# Side-chain requirements of a minibinder against Leptospira HslV

This site on the ATP-dependent protease subunit HslV of Leptospira interrogans poses a mixed chemical problem. An exposed strand offers backbone hydrogen bonds, while the surrounding surface places nonpolar side chains among acidic and basic ones, which are costly to shield from water without a partner.

Target sequence: MPENKIRSTTILCVRKNGKVAIGGDGQVSMGNTVMKNTAKKIRRLYDGKILSGFAGSAADAFTLFELFEKKVQEFGGSLSRSAVELAREWRTDRMLRRLEALLIVADKEESFLISGTGDVISPDEGVIAIGSGGNYALAAARALYDHTNLSPKEIVESSMKIAADICIYTNNHITLEEIL

Starting 69-residue minibinder: MKLIRTARRGNYRLELERGDAYVQVKAKGPDGSSPYVYFYAPPDYELTEDEQEEIFDRALEVVEEFRAR

Predicted complex (target, then binder):
Amino acid sequence: MPENKIRSTTILCVRKNGKVAIGGDGQVSMGNTVMKNTAKKIRRLYDGKILSGFAGSAADAFTLFELFEKKVQEFGGSLSRSAVELAREWRTDRMLRRLEALLIVADKEESFLISGTGDVISPDEGVIAIGSGGNYALAAARALYDHTNLSPKEIVESSMKIAADICIYTNNHITLEEIL
Amino acid sequence: MKLIRTARRGNYRLELERGDAYVQVKAKGPDGSSPYVYFYAPPDYELTEDEQEEIFDRALEVVEEFRAR
């Protein structure tokens, strides 16, 4: 079942009232073994105008972040165009299509999930989560989103703590970034 | 964005719109959600009807995979 599969960090991105925040834990696991507690899979790109979060191996993260930032530079900061162009290259490039990863990217106006199958989706409820504890973080974030006046940062903080309490692959070493 | 076509797939109403180097499918679900799915499409290329149908099918698969997470 969970043989030697690497289980990476949990990432949550929340957009509400013109603000956006993204958070990620630090745990990387292989099977039942914690391999790292301090992985940093959240980055600010494009002079801080883009938040990004990655679920997958660290080597895959490095490659995808570099490629995505190159697309953003090429297409003048357009998040949607860059996401589509990354997904196209990811799906068709022989080396990249082996990567088993998910990427969240967000700027002041838009958020996208880019999947390992090269798909690009933007949910309309303002919450995206990926990774081993992603569904726990998502459920908590949706409840807080719909029923409180918490900011995106506060929603991310509370939801990631809940995910860490439930998911054995998610720890409390949270990295958080936001666009004000 | 320019509306090209609408379609129904299961309980979803899908709207296909043309952007610059992509097309976008808005998937209006029975629960009131409306996620958007994006696909590369070369500038100035007009999608055939068969390609549009494939895009609608793929968009639904993407939405359903996203919901299963």

All structures and outcomes described here are computed predictions that have not been checked by experiment. Each mutant is compared with the parent sequence, meaning the best design at that point. HslV residues are marked as the target's, and all others belong to the binder.

## A41V

A41 lies in a loop and has no stable contact with the target. With valine here, the mutant ranks about level with the parent sequence. The larger side chain also finds no partner, and alanine stays.

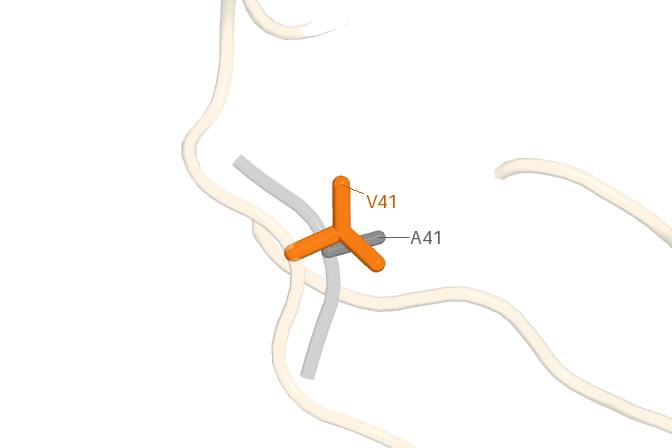
A41V, with the old side chain gray and the new one orange; target residues, blue in close-ups, are too distant to be drawn here. Throughout, dashed lines are the polar contacts of just the one model drawn; some don't hold up in repeat predictions, and the text doesn't count them.

## P35Y

P35, in the fourth strand, rests against target I121. The tyrosine mutant scores above the parent sequence and replaces it. Y35 reaches both target I121 and P123, while S34 now pairs backbone to backbone with target D124 and Y36 packs against that residue. Tyrosine probably helps by covering more nonpolar surface and by allowing a more regular strand than proline does.

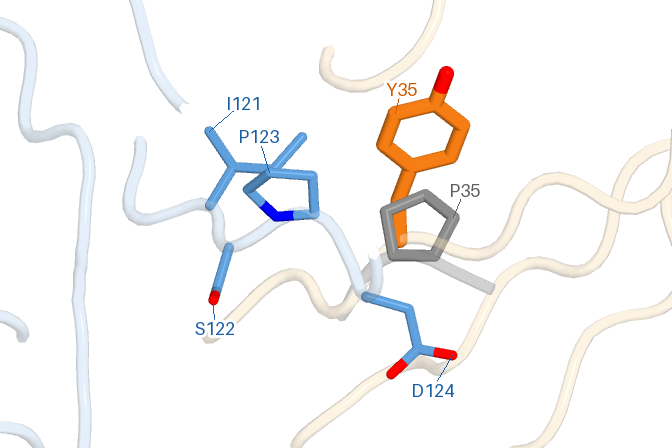
P35Y beside target I121, S122, P123 and D124.

## D20E, K26R, Y40D and E65A

Loop residue D20 forms a salt bridge with target R81, and K26 in the third strand has no steady partner. Y40, in the fourth strand, lies against target V84, E85 and R88 and hydrogen-bonds to the last, while helical E65 sits near the like charge of target D119.

The combined mutant ranks lower and is discarded. E20 loses the salt bridge, D40 touches only target R88, and A65 makes no lasting contact. New interactions, an R26 salt bridge to target D124 and a Y22 hydrogen bond to target S80, apparently do not compensate, although no single mutation can be blamed.

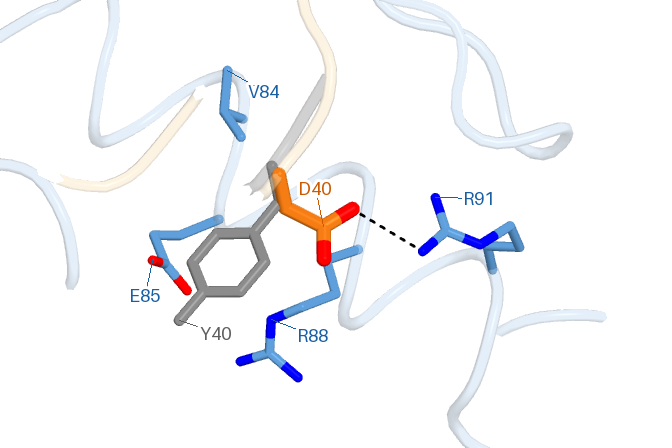
Y40D with target V84, E85, R88 and R91.

## R58Y

R58 extends from the binder helix to form a salt bridge with target D119. Predicted affinity is lower with tyrosine, so arginine remains. Y58 has no stable target contact, which suggests that the cost comes from losing the interaction with the carboxylate.

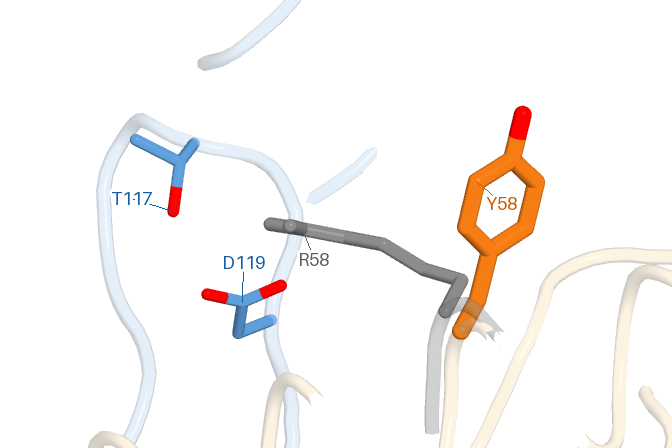
R58Y near target T117 and D119.

## Y22F

Y22, in the third strand, packs against target S80 and V84. Removing its hydroxyl leaves the ranking essentially unchanged, and the mutation is not retained. F22 still meets target V84, so the ring may supply most of what this position contributes.

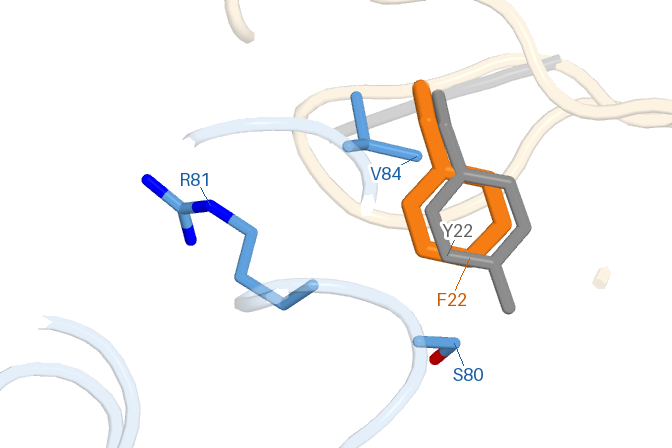
Y22F with target S80, R81 and V84.

## A21G

Loop residue A21 leans on target R81. The glycine mutant ranks higher and becomes the parent sequence. G21 only grazes target R81 and V84, so direct contacts do not explain the gain. Glycine may let the loop adopt a more favorable backbone conformation.

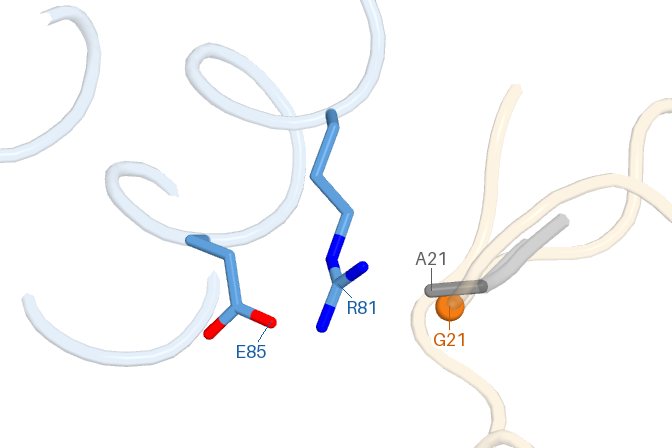
A21G near target R81 and E85.

## Y36K, V62I, F66S and R69A

Strand residue Y36 pairs with the backbone of target S122 and touches target D124. In the helix, V62 contacts target D119 and I121, and F66 covers target L113, I121 and P123. Terminal R69 has a backbone hydrogen bond with target N135.

This mutant scores far below the parent sequence and is dropped. K36 keeps the backbone pairing but not the packing, and I62 keeps both neighbors. S66 and A69 merely brush target I121 and N135, respectively. Losing the aromatic cover of F66 is a plausible cause, but the combination does not isolate it.

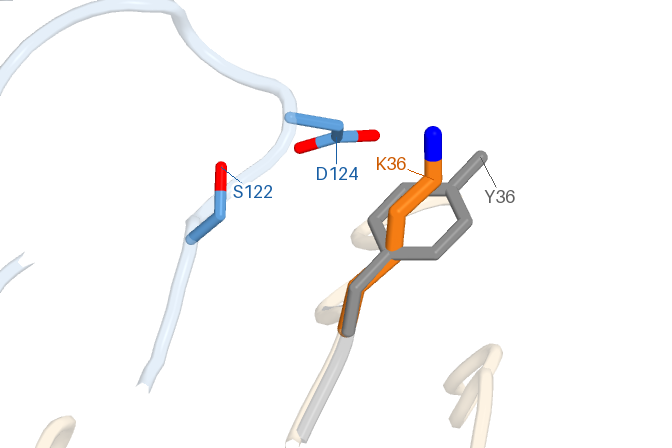
Y36K beside target S122 and D124.

## I4L, Q24R, S34I and R69Q

I4 and Q24, in the first and third strands, have no persistent target contacts. S34 packs against target D124 and pairs with its backbone, and R69 makes a backbone hydrogen bond with target N135.

Together the mutations give higher predicted affinity, and all four are carried forward. Contacts at these positions stay the same and leave the gain unexplained. Isoleucine's preference for strands could steady the pairing at position 34, though its share is unknown.

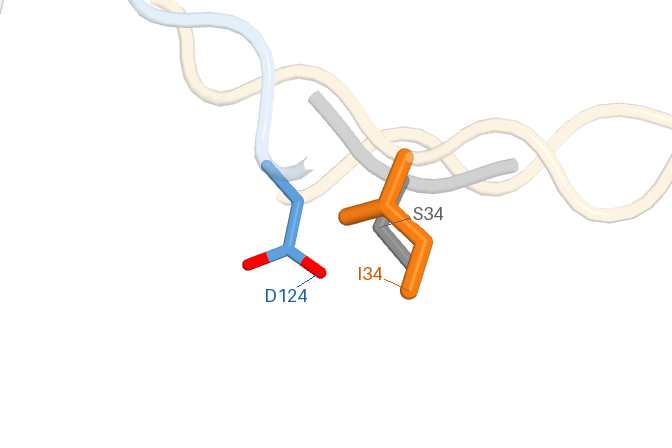
S34I next to target D124.

## F39Y, R58W, V62E and Q69S

F39, in the fourth strand, lightly touches target V84. R58 pairs with target D119, V62 lies against target D119 and I121, and Q69 has the backbone hydrogen bond with target N135.

The mutant ranks far lower, and the parent sequence stands. Y39 behaves much like F39, but W58 loses the salt bridge and S69 only skims target N135 and L138. E62 gives up target I121 and puts a negative charge beside target D119, which E65 no longer approaches. Replacing attraction with repulsion at this aspartate probably contributes to the loss.

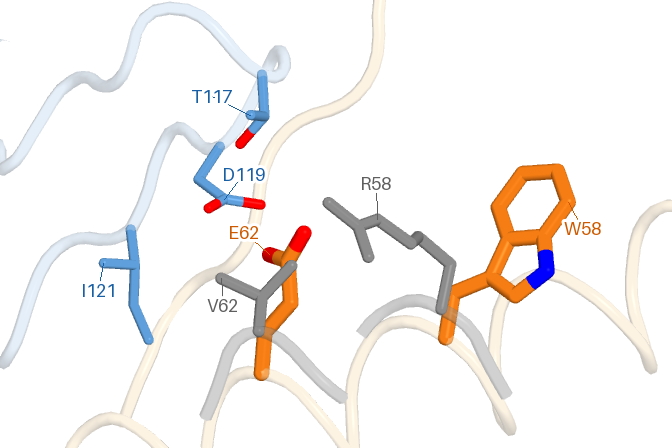
V62E and R58W with target T117, D119 and I121.

## G19A

G19 sits in the second strand without a regular target partner. Alanine scores about the same and is not adopted. The added methyl group likewise makes no steady contact, consistent with a position outside the interface.

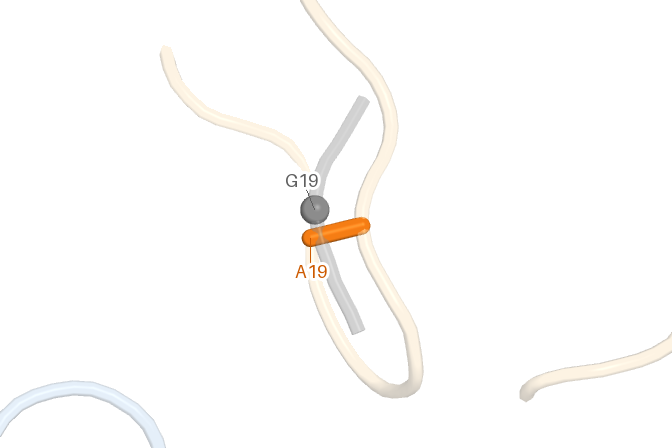
G19A, with no target residue near enough to be drawn.

## R58H

Histidine replaces the helical arginine that forms a salt bridge with target D119. Predicted affinity is about unchanged, and R58 is kept. H58 hydrogen-bonds to the same aspartate, and Y38 gains a hydrogen bond to target E110. Set beside R58Y, this suggests that a polar partner for target D119 can suffice without a full salt bridge.

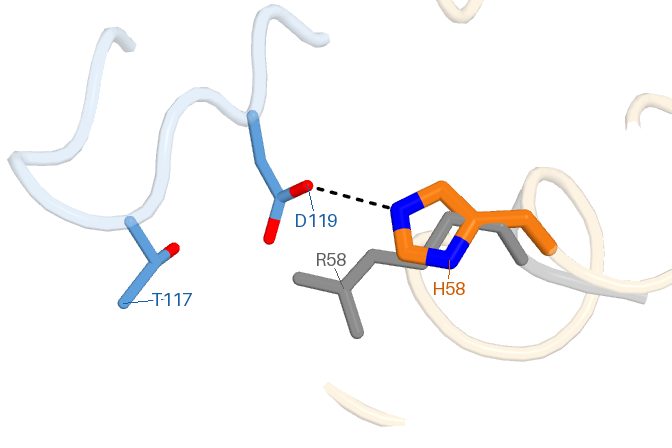
R58H near target T117 and D119.

## Y35W

Y35 spans target I121 and P123 from the fourth strand. Tryptophan ranks lower, so tyrosine stays. W35 touches the same two residues, but F66 loses its contact with target P123. The larger ring may crowd a patch that the two binder side chains share.

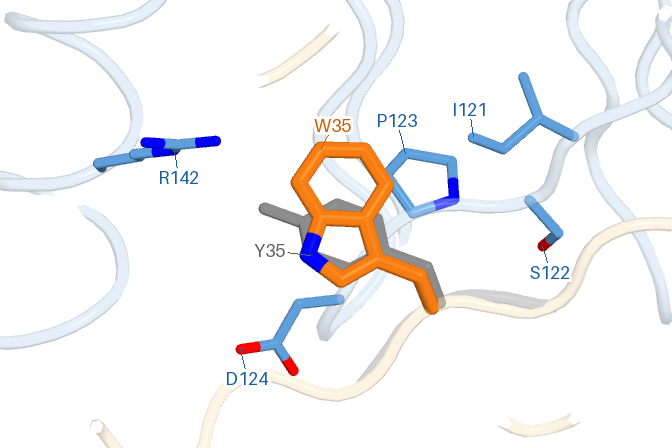
Y35W with target I121 through D124 and R142.

## G21S, I34M, Y35R and Q69E

G21 lies at the fringe of target R81 and V84, and I34 pairs with target D124. Y35 covers target I121 and P123, while Q69 has its backbone hydrogen bond with target N135.

Predicted affinity is far lower, and none of the mutations is kept. The binder cannot be placed reliably on the target, so its new contacts are unknown. A charged arginine over the nonpolar patch is one possible cause.

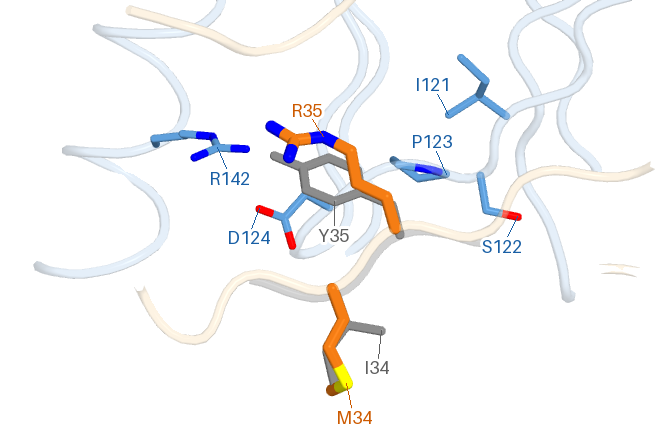
Y35R and I34M with target I121 through D124 and R142.

## Q69R

Q69 ends the chain with a backbone hydrogen bond to target N135. Restoring the original arginine makes no clear difference to the ranking, and glutamine remains. R69 keeps that bond and adds packing against target L102, which appears to be worth little.

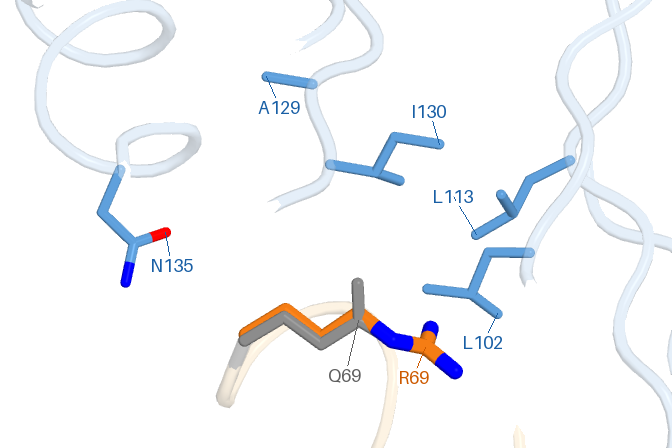
Q69R among target L102, L113, A129, I130 and N135.

## F66L

F66 projects from the helix onto target L113, I121 and P123. The leucine mutant scores far below the parent sequence and is rejected. Of those contacts, L66 retains only target I121. Hydrophobicity alone thus seems insufficient, and the broad aromatic ring is probably needed to span the patch, in keeping with the earlier mutant containing F66S.

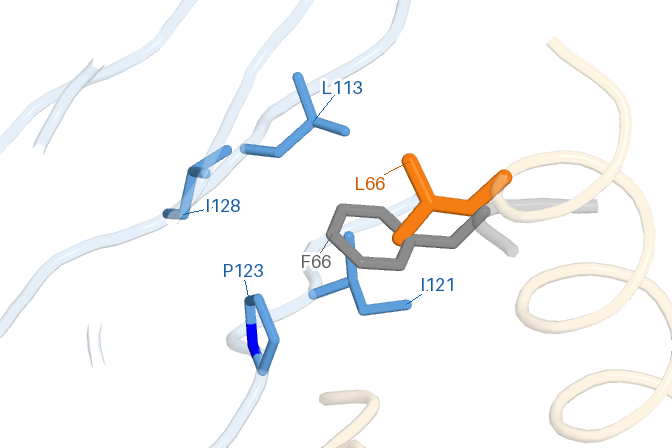
F66L with target L113, I121, P123 and I128.

## Y22F in the current parent sequence

Y22 now packs against target S80, R81 and V84. Phenylalanine again ranks about level, and tyrosine is retained. F22 preserves all these contacts, supporting the inference that the ring matters more than its hydroxyl.

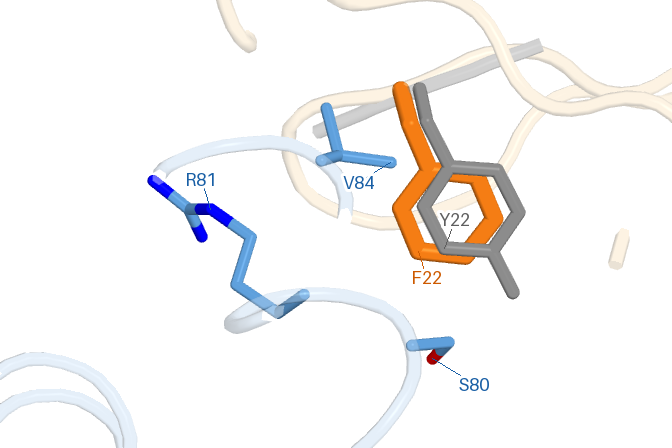
Y22F beside target S80, R81 and V84.

## I34L, Y35V, Y40E and A68S

Along the fourth strand, I34 pairs with target D124, Y35 covers target I121 and P123, and Y40 meets target V84, E85 and R88. Helical A68 has no steady partner.

The mutant ranks much lower and is set aside. L34 keeps its contacts and S68 gains none, but V35 touches only target P123, and E40 only target R88, without the former hydrogen bond. V37 also loses target I121. Reduced packing after the removal of two aromatic rings likely outweighs a new salt bridge between R67 and target E125.

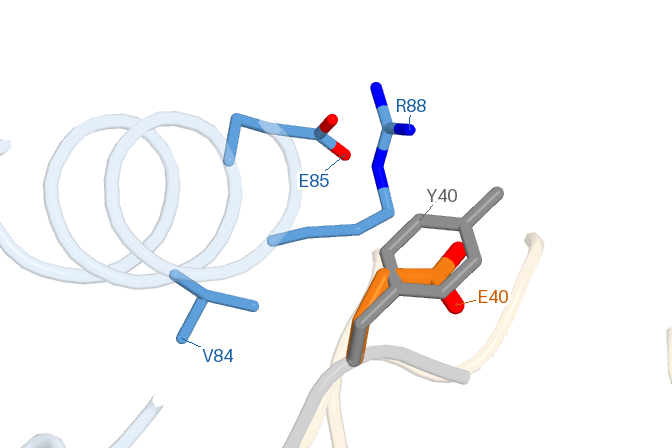
Y40E with target V84, E85 and R88.

## R5E, E15A, S33K and D44G

R5, E15 and S33 lie in the first, second and fourth strands, and D44 lies in a loop. None contacts the target consistently. The mutant scores above the parent sequence, and all four mutations are kept.

K33 makes glancing contact with target D146, Y38 gains a hydrogen bond to target E110, and the other mutated positions still lack partners. Charge attraction or effects on the binder's own fold may contribute, but these contacts do not establish a cause.

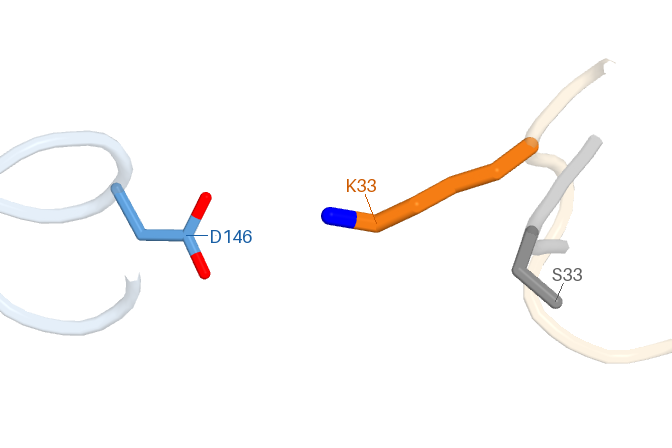
S33K near target D146.

## The combined mutations and what the predictions favor

The best design carries I4L, R5E, E15A, A21G, Q24R, S33K, S34I, P35Y, D44G and R69Q. It ranks far higher than the starting design, and its interface is predicted with confidence.

Final sequence: MKLLETARRGNYRLALERGDGYVRVKAKGPDGKIYYVYFYAPPGYELTEDEQEEIFDRALEVVEEFRAQ

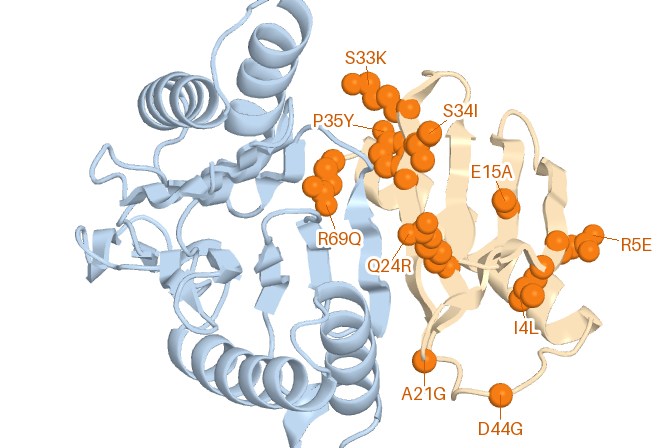
The final complex, with the target pale blue, the binder pale orange and side chains that differ from the start shown as orange spheres.

The predictions favor a binder that pairs with the target's exposed strand, here through backbone hydrogen bonds from I34, Y36 and Y38 to target D124, S122 and V120. Alongside this pairing, Y35, V37, V62 and F66 cluster around target I121. Single mutations give the clearest support to phenylalanine over leucine at position 66, and to tyrosine over proline or tryptophan at position 35.

Y22, Y38 and Y40 form a second aromatic group around target V84, and either tyrosine or phenylalanine serves at position 22. Nearby, D20 pairs with target R81, and glycine is preferred to alanine at position 21. Position 58 does best with a polar partner for target D119, such as arginine or histidine.

The predictions disfavor shrinking F66, enlarging Y35 or breaking the contact with target D119. On the weaker evidence of combined mutations, they also argue against acidic residues at positions 40 and 62, favoring an aromatic ring at the former and a compact nonpolar side chain at the latter.